# A two-helix minibinder on a bacterial recombinase

Let's begin with a phenylalanine. It sits on a helix of our target, an aromatic ring among alanine, valine and leucine side chains. The target is a bacterial resolvase/invertase-type recombinase catalytic domain-containing protein, and facing it is a 63-residue minibinder.

Here is the target: MRTKTVVIYARVSSIGDRQSTDRQVKDLTDYAVYQKMEVRKVFEEHISGAKKNDERPVLCEAIKYCKENRIDVLLVSELSRLGRNAFEVLASVKDLLDCGIHLYIQKEQFMLLDKEANHLCLLLS

And here is the starting binder: QPLTIAEMHDRFIAELTAELEALAAAMGGSDSEEHAEEVFRRGIELAARRLREIAEEFDRANQ

Every structure and binding outcome I describe is computed, and none is measured. Each trial makes one replacement in the working design, meaning the best binder so far, and only improvements are carried forward.

## The end of helix 2

Trial 1 is N62L, at the far end of binder helix 2, where the asparagine has no lasting contact with the target. If I had to sum up the prediction in a word, it'd be better.

The leucine only grazes target L113, but the binder shifts, and its L51 comes to rest against target L79. The benefit may owe as much to that repositioning as to the new nonpolar side chain. N62L joins the working design.

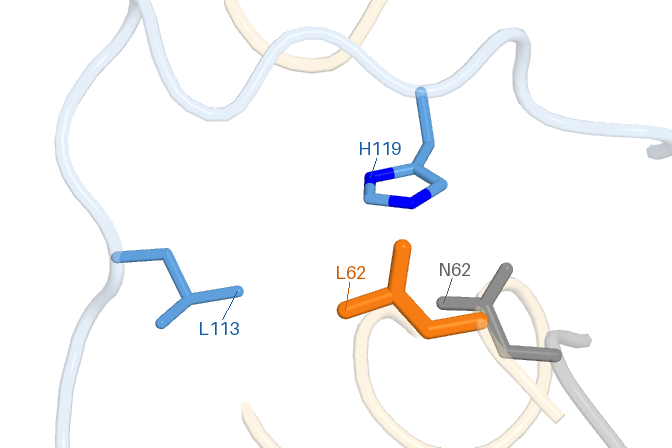
N62L, with the old binder laid onto the new pose, the old side chain gray, the new one orange, and target L113 and H119 blue. Here and below, any dashes link polar atoms that lie close in one sampled model; only those that persist from model to model count as bonds in the text.

## The binding faces of the helices

Trial 2 is L20M, in helix 1, where the leucine lies against target A86 and F87. Its entry reads: predicted effect, unfavorable for binding.

Methionine keeps both neighbors and also reaches target L90, while binder D10 gains a salt bridge to target K94. Those gains don't explain the decline. Perhaps a flexible methionine costs more to hold in place than a compact leucine.

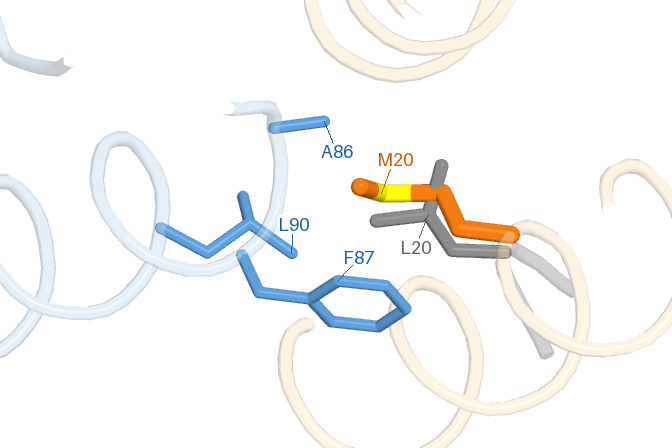
L20M beside target A86, F87 and L90.

Trial 3 is H9Y. This helix 1 histidine touches target L97 and K115 and hydrogen-bonds to the backbone of target L113. Against the working design, H9Y is predicted to leave binding essentially unchanged.

Tyrosine makes the same contacts, hydrogen bond included, so one polar ring seems to stand in for another. We keep H9.

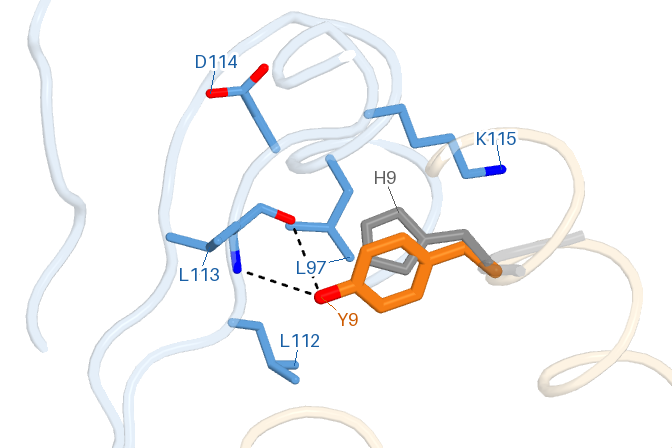
H9Y among target L97, L113 and K115.

Trial 4 is A55I, in helix 2, where the alanine sits against target F110. The computed call on binding is strongly unfavorable.

The binder no longer has a reliably predicted placement, so I have no new contacts to read. My inference is that the helix passes too close to the target here to admit a bulky, branched side chain.

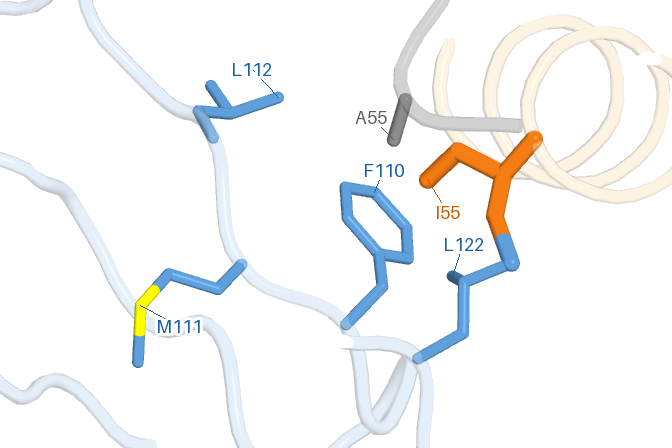
A55I near target F110, M111, L112 and L122.

## The N-terminal loop

Trial 5 is P2A, in the binder's opening loop, where proline brushes target C121 and L123. With P2A, the binder is expected to bind about as tightly.

Alanine makes no persistent contact, which suggests that the proline's light touch contributes little.

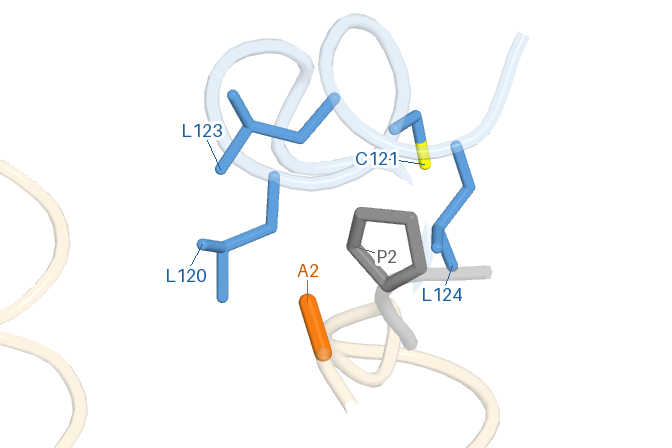
P2A near target L120, C121, L123 and L124.

Trial 6 moves next door with L3M, replacing a leucine that also skims target C121 and L123. My one word for this prediction would be neutral.

Methionine finds no regular partner on the target. This loop probably lies too loosely for the choice between them to matter.

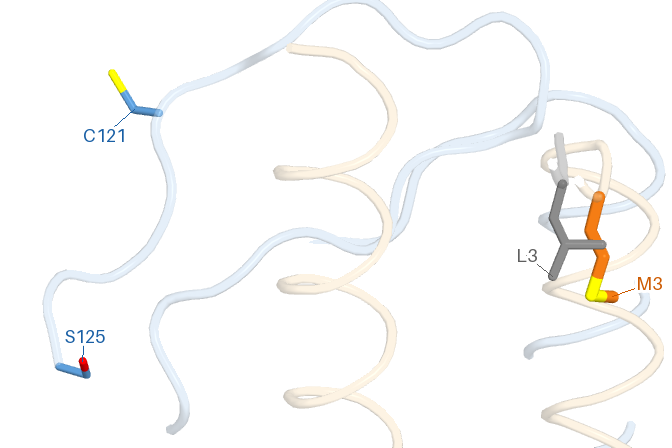
L3M with target C121 and S125.

## Around the target's loops

Trial 7 is F40Y. This helix 2 phenylalanine rests on target S80, R84 and N85. The modelled effect on binding goes down as unfavorable.

Tyrosine holds on to R84 and N85 but loses S80. Polar neighbors don't guarantee a hydroxyl a hydrogen bond, and here the extra group may nudge the ring out of position.

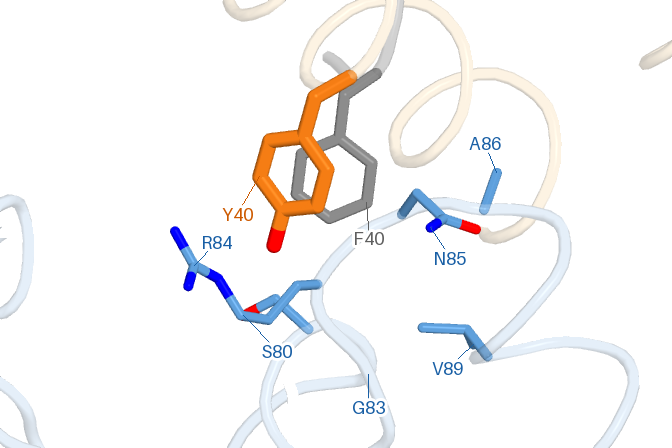
F40Y alongside target S80, R84 and N85.

Trial 8 is A6D, early in helix 1, where the alanine touches target K115. Compared with the working design, the variant is predicted to be a poorer binder.

The aspartate forms a salt bridge with K115, and binder M8 picks up target L122, but binder D10 loses its own bridge to K115. It looks as though we trade one ion pair for another while paying to strip water from an extra charge.

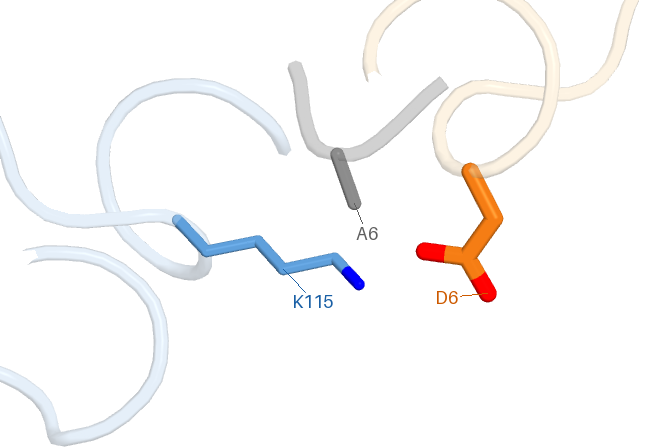
A6D and target K115, with the old binder laid onto the new pose.

Trial 9 is T4S, back in the opening loop, where threonine lightly touches target H119 and L120. Evaluated for binding, it gets a neutral prediction.

Serine has no sustained target contact, so threonine's extra methyl group apparently adds little.

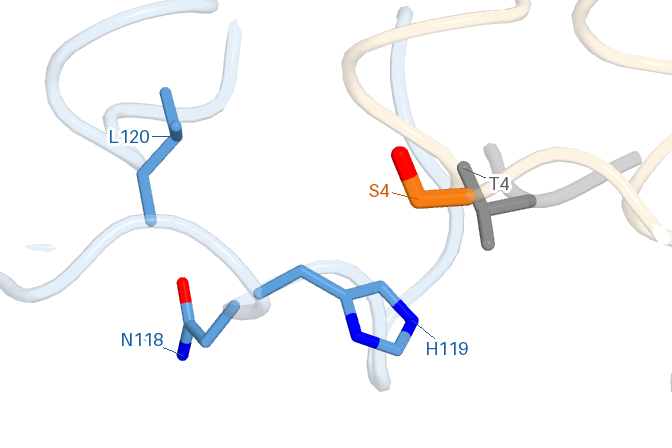
T4S near target N118, H119 and L120.

Trial 10 is H9F, revisiting the histidine that meets target L97 and K115 and hydrogen-bonds to the L113 backbone. With phenylalanine there, we expect binding to be about as tight.

The ring keeps the packing but cannot make the hydrogen bond. Taken with H9Y, this suggests that a flat ring does the job, with or without that bond.

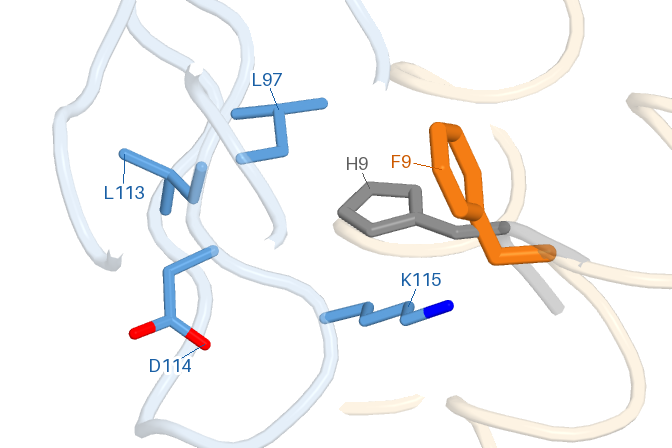
H9F among target L97, L113, D114 and K115.

## Nonpolar side chains along the interface

Trial 11 is M8I, in helix 1, where methionine makes only glancing contact with target L123. In a word, the prediction is worse, and by a wide margin.

No dependable bound arrangement emerges, and so faint an original contact doesn't explain why. Isoleucine branches close to the backbone and might disturb the binder's own helix packing.

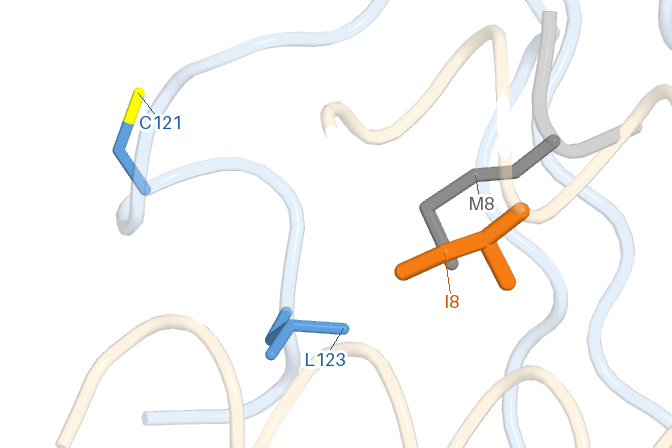
M8I near target C121 and L123.

Trial 12 is I44L, in helix 2, where isoleucine presses against target S80 and V89. Predicted effect on binding: unfavorable.

Leucine touches the same residues, but binder F40, a turn away, loses target S80. These side chains are isomers, so I suspect shape: moving the branch may unsettle the neighboring ring.

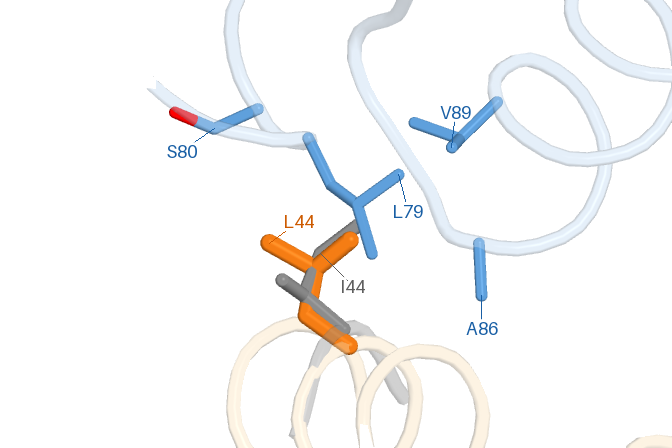
I44L with target L79, S80, A86 and V89.

Trial 13 is L20R, returning to the leucine on target A86 and F87. The call from the modelling is heavily unfavorable for binding.

The variant cannot be placed on the target with any certainty. Arginine presumably brings an unpaired charge into a nonpolar patch. Since methionine also falls short, this spot seems to prefer leucine's shape as well as its greasiness.

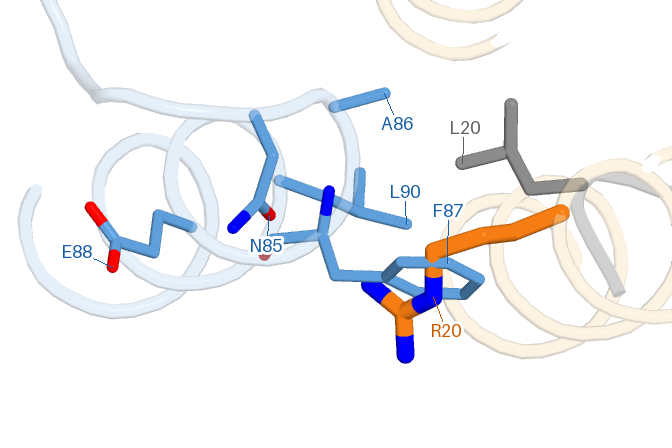
L20R, laid onto the earlier design's pose, near target A86, F87 and L90.

## The later turns of helix 2

Trial 14 is F58V, replacing a helix 2 phenylalanine that has no consistent target contact. With F58V, the binder is expected to bind more tightly.

Valine settles against target L113. The smaller side chain plausibly fits where the ring could not, giving that leucine a nonpolar partner. The working design now carries N62L and F58V.

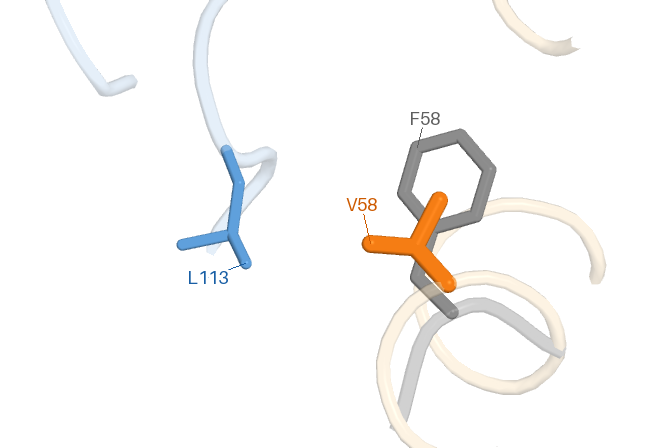
F58V beside target L113.

Trial 15 is I54Y, one turn earlier, where isoleucine likewise has no regular hold on the target. Asked for one word on the prediction, I'd say better.

Tyrosine lies against target L112, binder A55 joins it there, and binder D59 reaches target L122. In exchange, binder I5 leaves target A117, binder L51 leaves L112, and binder R52 loses a hydrogen bond to the backbone of target E108. The broad ring may cover L112 well enough to outweigh those losses. I54Y is carried forward too.

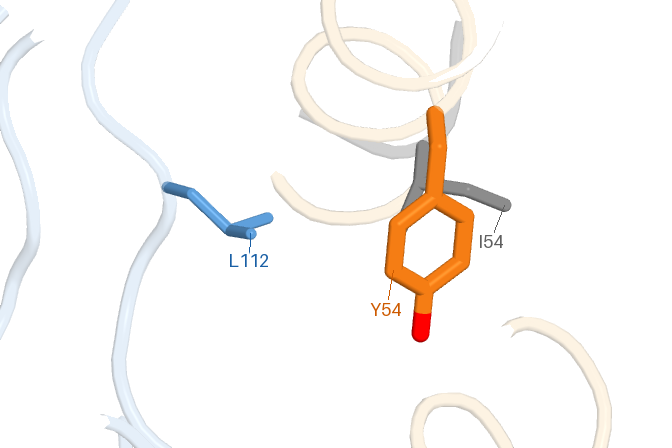
I54Y beside target L112.

## Helix 1 against the target helix

Trial 16 is I13T, in helix 1, where isoleucine leans on target L90 and K94. Summed up briefly, the prediction is far worse.

Threonine still touches both. Binder D10 gains a salt bridge to target K94, binder I44 meets target L79, and binder R52 regains its hydrogen bond to target E108. But binder I5 and A6 come away from target K115, breaking A6's backbone hydrogen bond. A smaller, polar side chain probably covers L90 poorly and lets the start of the helix slip.

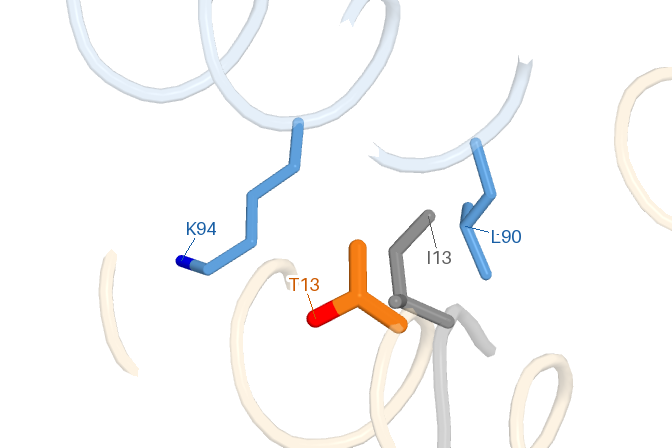
I13T with target L90 and K94.

Trial 17 is E21D, further along helix 1, where glutamate rests on target F87, our opening phenylalanine. Its entry reads: computed effect, strongly unfavorable for binding.

Aspartate still touches F87, but binder Y54 and A55 lose target L112, and binder D59 loses target L122. Older binder contacts return: D10 with target K115, L51 with target L112, and R52 with the backbone of target E108. Aspartate is shorter and less comfortable in a helix, so it may tilt the whole binder despite carrying the same charge.

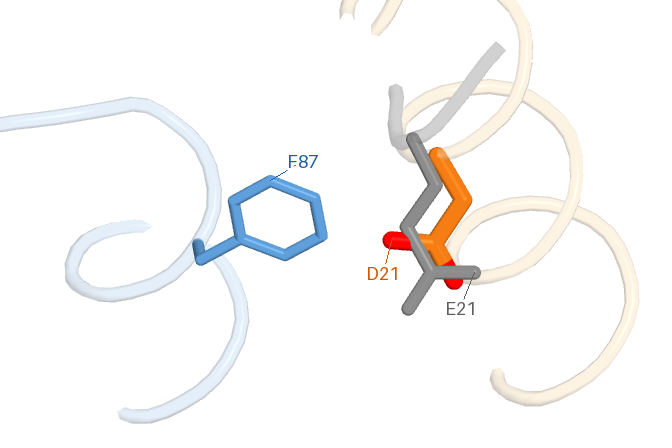
E21D beside target F87.

## What this target wants

The best design overall comes from trial 15 and combines I54Y, F58V and N62L. It is predicted to bind far better than the start, with a confidently modelled interface.

Here is its sequence: QPLTIAEMHDRFIAELTAELEALAAAMGGSDSEEHAEEVFRRGIELAARRLREYAEEVDRALQ

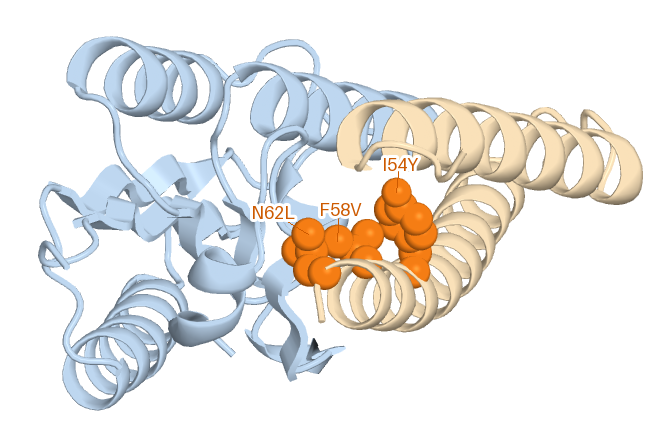
The final complex, with the target pale blue, the binder pale orange, and the side chains from I54Y, F58V and N62L as orange spheres.

On binder helix 1, the predictions favor compact nonpolar side chains: I13 on target L90 and K94, and L20 on target A86 and F87. They also prefer glutamate's length at position 21. Position 9 accepts histidine, tyrosine or phenylalanine, while A6 and M8 fare better than the alternatives tried. The opening loop tolerates each of its replacements.

On helix 2, they favor F40 and I44 near target S80, and a small A55 against target F110. Nearby, binder L51 covers target L79 and F110, and binder R52 forms a salt bridge with target E108, though neither position is varied here. Beyond those, the preference is for an aromatic Y54 on target L112, a compact V58 on target L113, and a nonpolar L62, which ends up against target A117, N118 and L122.

The predictions discourage a charged arginine at binder position 20, aspartate at 6 or 21, a hydroxyl at 13 or 40, and isoleucine at 8 or 55. Even L20M and I44L fall short, so in these models the target asks for the shape of a side chain as well as its chemistry.